Scientist: The target is the small subunit of bacterial exodeoxyribonuclease 7, with this sequence: MTQSSPPAEESRYEEIVQRLAKVVERLEGGGLSLEESIAAFEEGIQLARAGAAKLEEAERKVELLLENDRIAPFGADEGSRR

The starting binder is this nanobody: EVQLLESGGGEVQPGGSLRLSCAASGFVIDINDVSWYRQAPGKQREWVSVIDLLGDIDYAESVKGRFTISRDNAKNTLYLQMSSLRAEDTAVYYCAKDWLTNPGVFDYWGQGTLVTVKP

Backbone model:
């Protein structure tokens, strides 16, 4: 069993979205028992949560890059650091 | 309550064929990644094949061309058609639910079915 972060979060996010769309299609298509529908819905919720977590992580990375870019030129040019 | 019940194992001669079945309950097979694994005596469990919810299929190199994974969504059942069996294929075969909404969160396994290829 391997527990690791994938190196390409963007491709993993797209996969989560594709998987979620498949779950929704299966729920909409009918033919599931009540128990099966509940299980599929729960799995859809887990996919949605995983997708939201990856999007939030990517947003934090972008915020850090933007903040760093805004701060770095200021600190470097002033020479207040020794 | 995920349950996976393997069947179809038995003894075969080299070059023979078997079809394994895995009846799933507690989840919907065609919206999950489902896999076959095997474990030979004294060895680590190894991956054999997967079919993902998109219908994409992959195999370990050691079984390509000889094993075929499939599923019957109406019966919620996964299959492994094994052909050209060799002594090295002797193992307990497990089916598994490998859905990875969060990588590494869930591994569900059956109790396994024994396949013995006589020397």
């Amino acid at each position: 069993m391997t527990q690791s972060s994938p190196p390409a979060e963007e491709s993993r996010y797209e996969e989560i979205v594709q998987r979620l769309a498949k779950v929704v299609e299966r729920l909409e298509g009918g033919g599931l028992s009540l128990e099966e529908s509940i299980a599929a819905f729960e799995e859809g919720i887990q996919l949605a949560r995983a997708g939201a977590a990856k999007l939030e992580e990517a947003e934090r990375k972008v915020e850090l890059l933007l903040e760093n870019d805004r701060i770095a030129p200021f600190g470097a040019d002033e020479g207040s650091r020794r | 309550e995920v349950q996976l019940l393997e069947s179809g194992g038995g003894e075969v001669q080299p070059g023979g064929s078997l079809r394994l079945s895995c009846a799933a309950s507690g989840f919907v097979i065609d919206i999950n990644d489902v896999s076959w694994y095997r474990q030979a005596p004294g060895k680590q469990r190894e991956w054999v094949s997967v079919i993902d919810l998109l219908g994409d299929i992959d195999y370990a190199e050691s079984v390509k061309g000889r094993f075929t994974i499939s599923r019957d969504n109406a019966k919620n059942t996964l299959y492994l058609q094994m052909s050209s069996l060799r002594a090295e294929d002797t193992a307990v075969y497990y089916c598994a639910k490998d859905w990875l909404t969060n990588p590494g969160v869930f591994d569900y396994w059956g109790q396994g079915t024994l396949v013995t290829v006589k020397p």

How does it sit?

Colleague: Every structure and binding outcome here is a computed prediction, with no experimental measurement behind it. Numbering runs sequentially along each chain, without an antibody scheme.

The nanobody lies against a mostly helical surface. In CDR1, D30 and D33 form salt bridges with target R26 and R19, respectively. Binder I31 nestles against target V23, R26 and A40, and binder V28 against target L32 and E36. Target E43 takes a hydrogen bond from binder N32 and a salt bridge from binder K97. L53 in CDR2 and T101 in CDR3 add packing.

Scientist: The first round makes the binder substitutions L53→F and T101→E. The leucine rests on target R19 and K22, the threonine on target Q46 and L47. What happens?

Colleague: The pair is predicted to boost binding, and this becomes the parent sequence, the best so far and the base for further substitutions. The pose shifts. F53 spans target E15, Q18, R19 and K22, binder I31 gains target K22, and E101 only grazes target R12 and A50. The broad ring plausibly covers more of the helix, though neither substitution is tested alone.

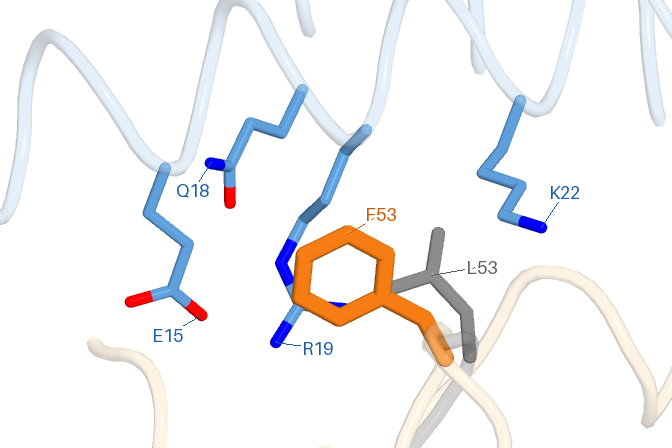
L53→F beside target E15, Q18, R19 and K22, with the old side chain gray, the new one orange and target residues blue. Here and below, any dashes link polar atoms that lie close in one sampled model; the text follows the consensus of the predictions, so the two can differ.

Scientist: Next come L100→V and E101→T, in CDR3. L100 leans on target Q46, while E101 has those faint contacts.

Colleague: Together they are predicted to be neutral, so the parent sequence stays. V100 meets target E43, Q46 and L47, and T101 meets target Q46 and A50, but binder I31 loses target K22. The gains and losses may cancel.

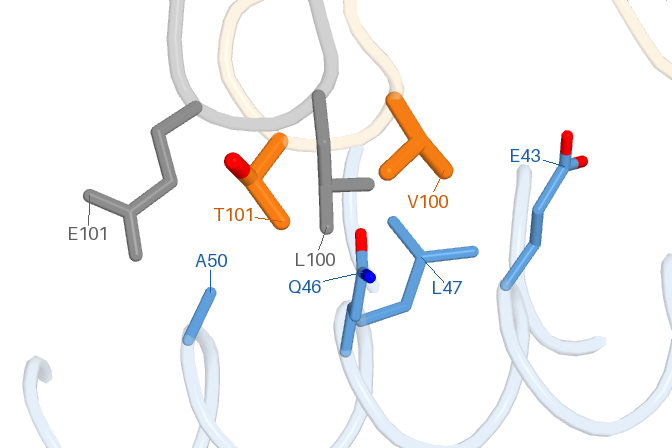
L100→V and E101→T with target E43, Q46, L47 and A50.

Scientist: What about D30→W and D33→W? These aspartates pair with target R26 and R19, though D33 also lies near the like charge of target E15.

Colleague: The prediction is strongly deleterious, and the binder has no reliable placement. Tryptophan is bulky and uncharged, so losing both salt bridges probably outweighs any relief from repulsion.

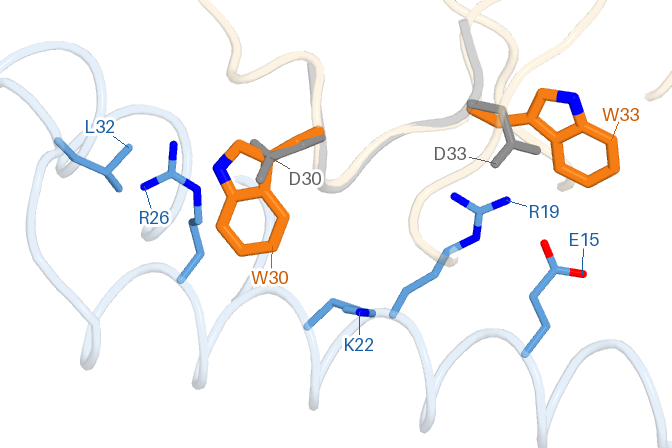
D30→W and D33→W laid onto the parent pose, near target E15, R19, K22 and R26.

Scientist: And V28→H with N102→D? The valine sits against target L32 and E36, and the CDR3 asparagine brushes target R12.

Colleague: They are predicted to destabilize the complex. The binder adopts a different pose, where H28 lies against target E43 and hydrogen-bonds to it, while D102 has no lasting contact. The new bond apparently does not repay the loss of the original arrangement, including valine's nonpolar fit against leucine.

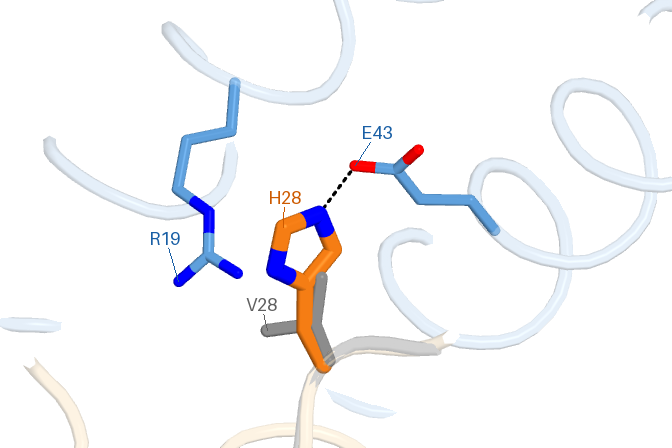
V28→H with target R19 and E43, the old binder laid onto the new pose.

Scientist: Now I31→N and F53→Q. I31 touches target K22, V23, R26 and A40, and F53 covers target E15, Q18, R19 and K22.

Colleague: Predicted binding diminishes sharply, and no dependable pose emerges. Both substitutions trade hydrophobic side chains for polar amides. These likely fit poorly against valine, alanine and the hydrocarbon stems of lysine and arginine, which offer nonpolar surface despite their charged tips.

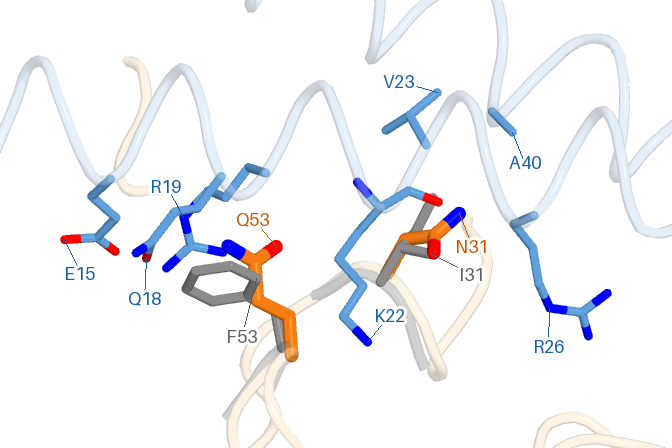
I31→N and F53→Q laid onto the parent pose, with target E15, Q18, R19, K22, V23, R26 and A40.

Scientist: How do D33→G and P103→T fare? D33 bridges to target R19, and P103 in CDR3 rests on target R12 and E15.

Colleague: They are predicted to be highly deleterious, leaving the binder's position uncertain. Glycine removes a charge partner for the arginine, and both substitutions could loosen their loops. Either effect might be responsible.

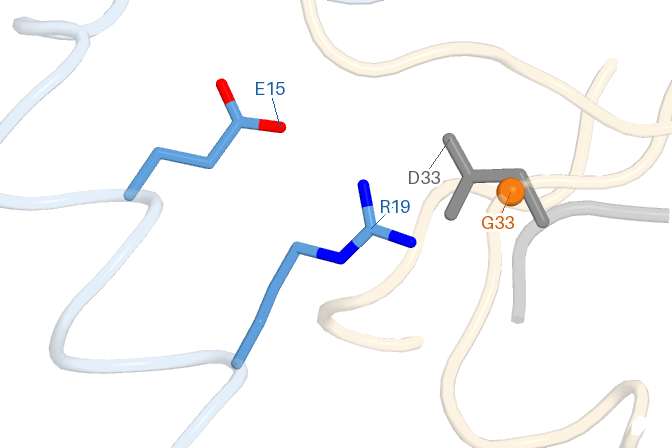
D33→G beside target E15 and R19.

Scientist: The next round has N32→W and D98→E. N32 hydrogen-bonds to target E43, and D98 in CDR3 makes another salt bridge with target R19.

Colleague: The modelled complex is greatly destabilized, with no trustworthy contacts to read. Tryptophan may crowd a site suited to a small amide. Glutamate keeps the charge, but its extra carbon could misplace it.

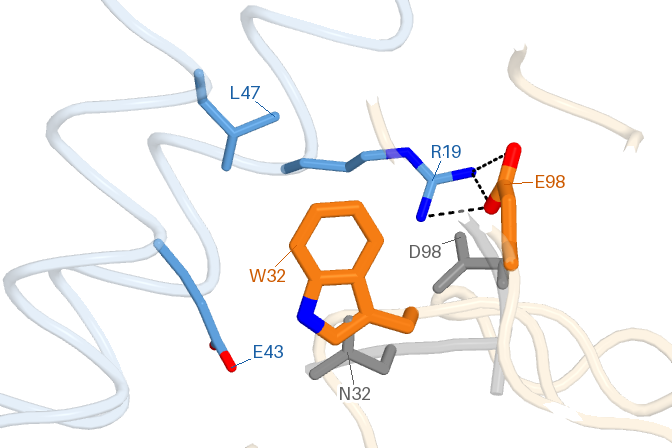
N32→W and D98→E with target R19, E43 and L47.

Scientist: Then F27→R with D98→G? F27 in CDR1 just skims target A39, and D98 has its bridge to target R19.

Colleague: Expected binding falls steeply, and the nanobody cannot be placed with confidence. Losing the bridge is one plausible cause. The phenylalanine may also support the shape of CDR1, despite touching so little of the target.

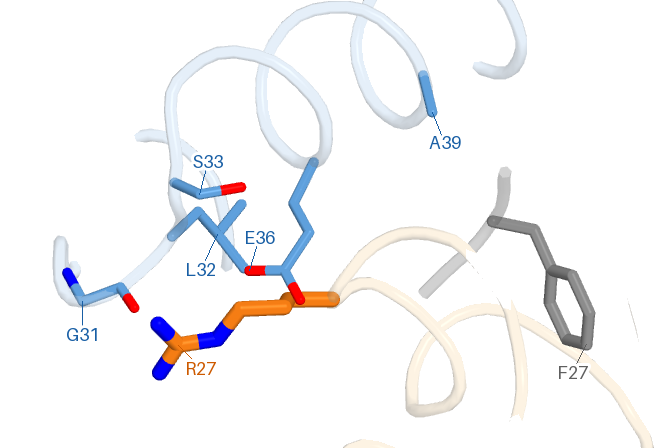
F27→R laid onto the parent pose, near target G31, L32, S33, E36 and A39.

Scientist: Suppose F27→R comes with D30→Y instead. Besides F27's light touch on target A39, that involves D30's packing and salt bridge with target R26.

Colleague: This is also predicted to be strongly deleterious, without a settled pose. Tyrosine cannot supply aspartate's negative charge, and the added arginine may be repelled by the target's. Since F27→R has a partner in both rounds, its own cost is unclear.

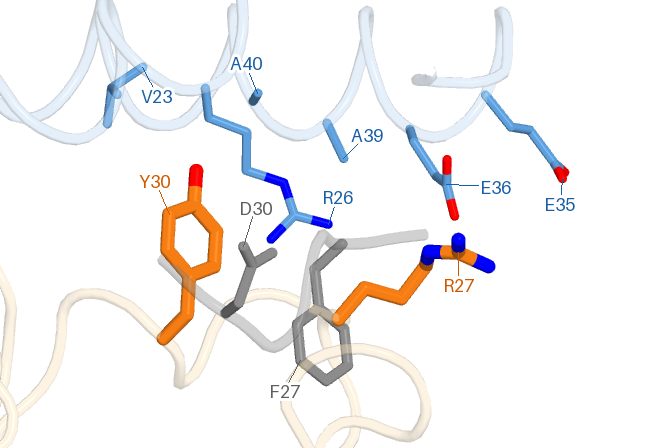
D30→Y and F27→R with target V23, R26, E35, E36, A39 and A40.

Scientist: What of L100→V with F106→V? L100 contacts target Q46, while F106, also in CDR3, has no consistent target contact.

Colleague: The combination is predicted to be beneficial, and both substitutions enter the parent sequence. V100 fits against target E43, Q46 and L47, and binder P103 gains target R19. V106 still makes no regular contact. The compact valine seems to suit position 100, but it was neutral alongside E101→T, so position 106 may contribute indirectly through loop shape.

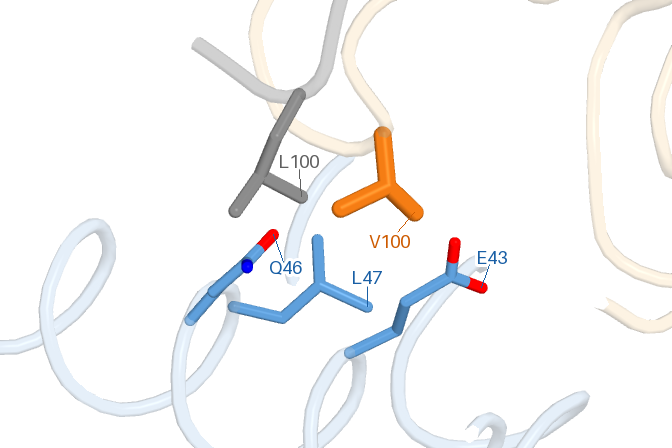
L100→V beside target E43, Q46 and L47.

Scientist: Next are D33→E and E101→V. D33 pairs with target R19, close to target E15, and E101 now rests on target A50.

Colleague: They are predicted to diminish binding greatly. V101 reaches target Q46, L47 and A50, but E33 only grazes target R19, and binder P103 loses that arginine. The vanished salt bridge is the likelier cause, suggesting that length matters at position 33 as well as charge.

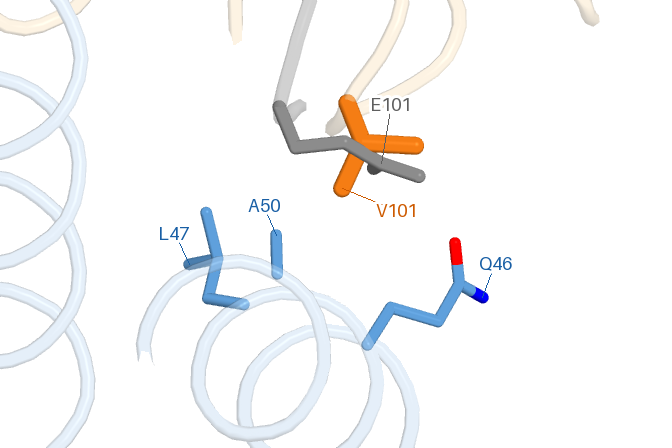
E101→V beside target Q46, L47 and A50.

Scientist: And D33→E with L54→Y? D33 has the same bridge, and L54 in CDR2 lightly touches target K22.

Colleague: A large destabilization is predicted, and no convincing pose remains. A second setback with glutamate fits a need for the shorter aspartate, although the larger tyrosine could carry its own penalty.

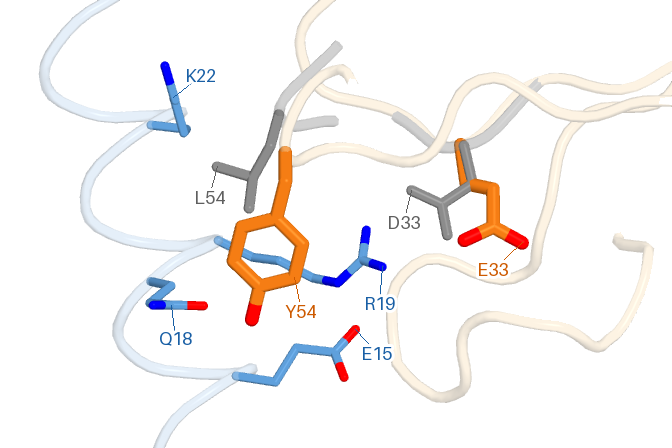
L54→Y and D33→E laid onto the parent pose, with target E15, Q18, R19 and K22.

Scientist: Now D30→G and V100→D. D30 pairs with target R26, and V100 lies against target E43, Q46 and L47.

Colleague: The computed effect is severely deleterious, with the binder's placement unresolved. Glycine cannot form the salt bridge, and aspartate at 100 would bring negative charge beside target E43 and the nonpolar L47. Both could hurt.

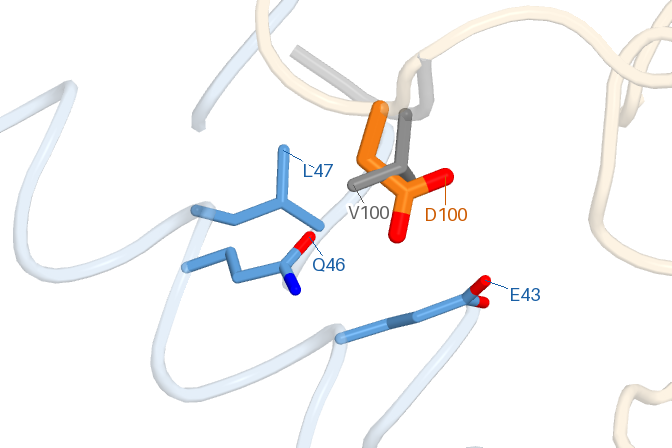
V100→D laid onto the parent pose, with target E43, Q46 and L47.

Scientist: What happens with W99→N and E101→V? W99 in CDR3 has no persistent target contact, and E101 sits on target A50.

Colleague: These are predicted to stabilize the complex, and both join the parent sequence. V101 packs against target Q46, L47 and A50, and its backbone hydrogen-bonds to target R12. A small hydrophobic residue probably suits that leucine and alanine better than glutamate does. N99 has no steady partner, so contacts cannot explain any share it has. The result also points to D33→E as the trouble in the earlier pairing with E101→V.

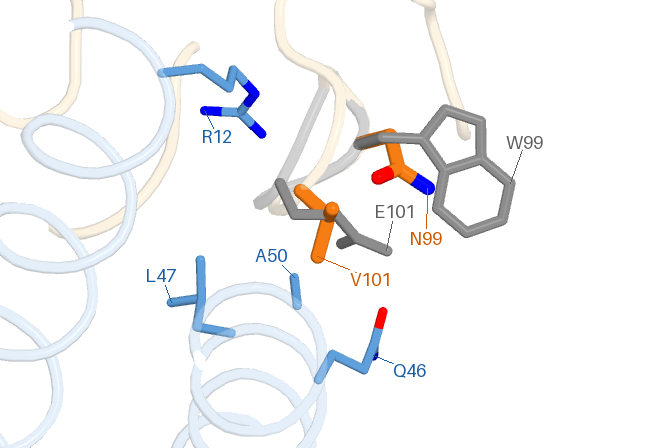
E101→V and W99→N with target R12, Q46, L47 and A50.

Scientist: How about I31→E and V100→L? I31 sits among target K22, V23, R26 and A40, and V100 against target E43, Q46 and L47.

Colleague: Binding is predicted to diminish drastically, and there is no reliable pose. Earlier parents hold a pose with L100, so I31→E is the stronger suspect. Even with positive residues nearby, burying a charge against target V23 and A40 is probably costly.

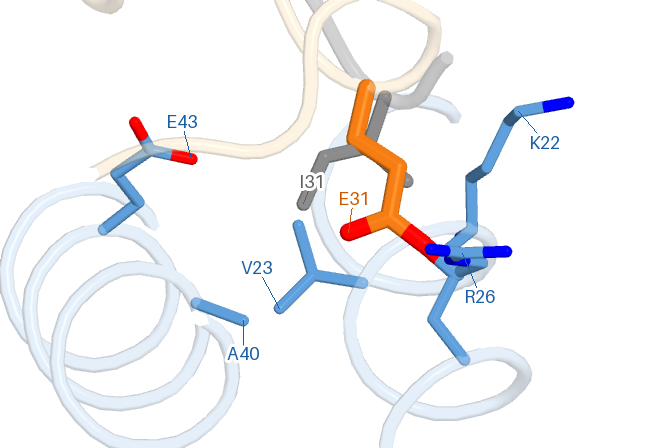
I31→E among target K22, V23, R26, A40 and E43.

Scientist: Then F53→L and V100→G? F53 now covers target Q18, R19 and K22, and V100 still meets target E43, Q46 and L47.

Colleague: That pair is predicted to be deleterious. L53 reaches only target R19 and K22, and G100 swaps packing for a backbone hydrogen bond to target R12. Binder N99 gains hydrogen bonds to target E43 and Q46, binder P103 moves from target R19 to R12, and binder I31 loses target K22. The added polar bonds seem not to compensate for the reduced packing.

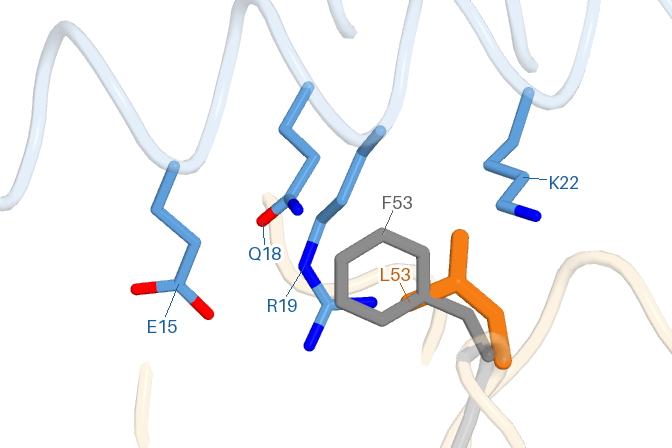
F53→L beside target E15, Q18, R19 and K22.

Scientist: And G26→A with N32→S, in CDR1? G26 brushes target A39, and N32 hydrogen-bonds to target E43.

Colleague: The prediction is a destabilized complex. A26 touches target E35, but S32 holds no lasting contact. Packing also disappears between binder D30, I31 and P103 and target R26, A40 and R19, respectively. Serine may be too short to reach the glutamate, or alanine may reshape the loop.

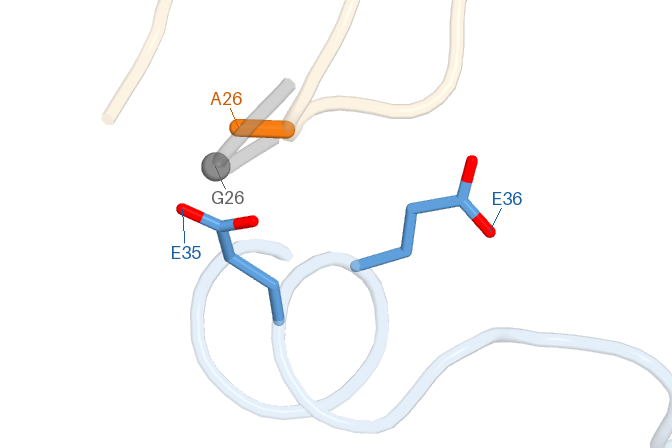
G26→A beside target E35 and E36.

Scientist: Which design ranks best overall?

Colleague: The one carrying L53→F, W99→N, L100→V, T101→V and F106→V. It is predicted to bind far better than the start, with a confidently modelled interface. Its sequence is: EVQLLESGGGEVQPGGSLRLSCAASGFVIDINDVSWYRQAPGKQREWVSVIDFLGDIDYAESVKGRFTISRDNAKNTLYLQMSSLRAEDTAVYYCAKDNVVNPGVVDYWGQGTLVTVKP

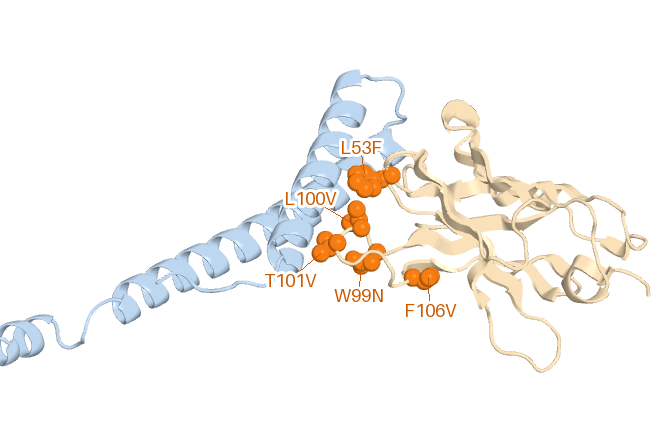
The final complex, with the target pale blue, the binder pale orange and side chains that differ from the start as orange spheres.

Scientist: So what does this target want from a binder?

Colleague: The predictions favor precisely placed polar groups beside hydrophobic packing, though paired substitutions make each position's role an inference. On the polar side, they favor aspartates at binder 30 for target R26 and at binder 33, probably also 98, for target R19, with binder N32 and K97 facing target E43. For packing, they favor binder V28 against target L32, binder I31 against target V23 and A40, an aromatic ring at binder 53 across target Q18, R19 and K22, and valines at binder 100 and 101 around target Q46 and L47. They disfavor removing or lengthening those aspartates, resizing binder N32, making binder 31 or 53 polar, and putting aspartate or glycine at binder 100.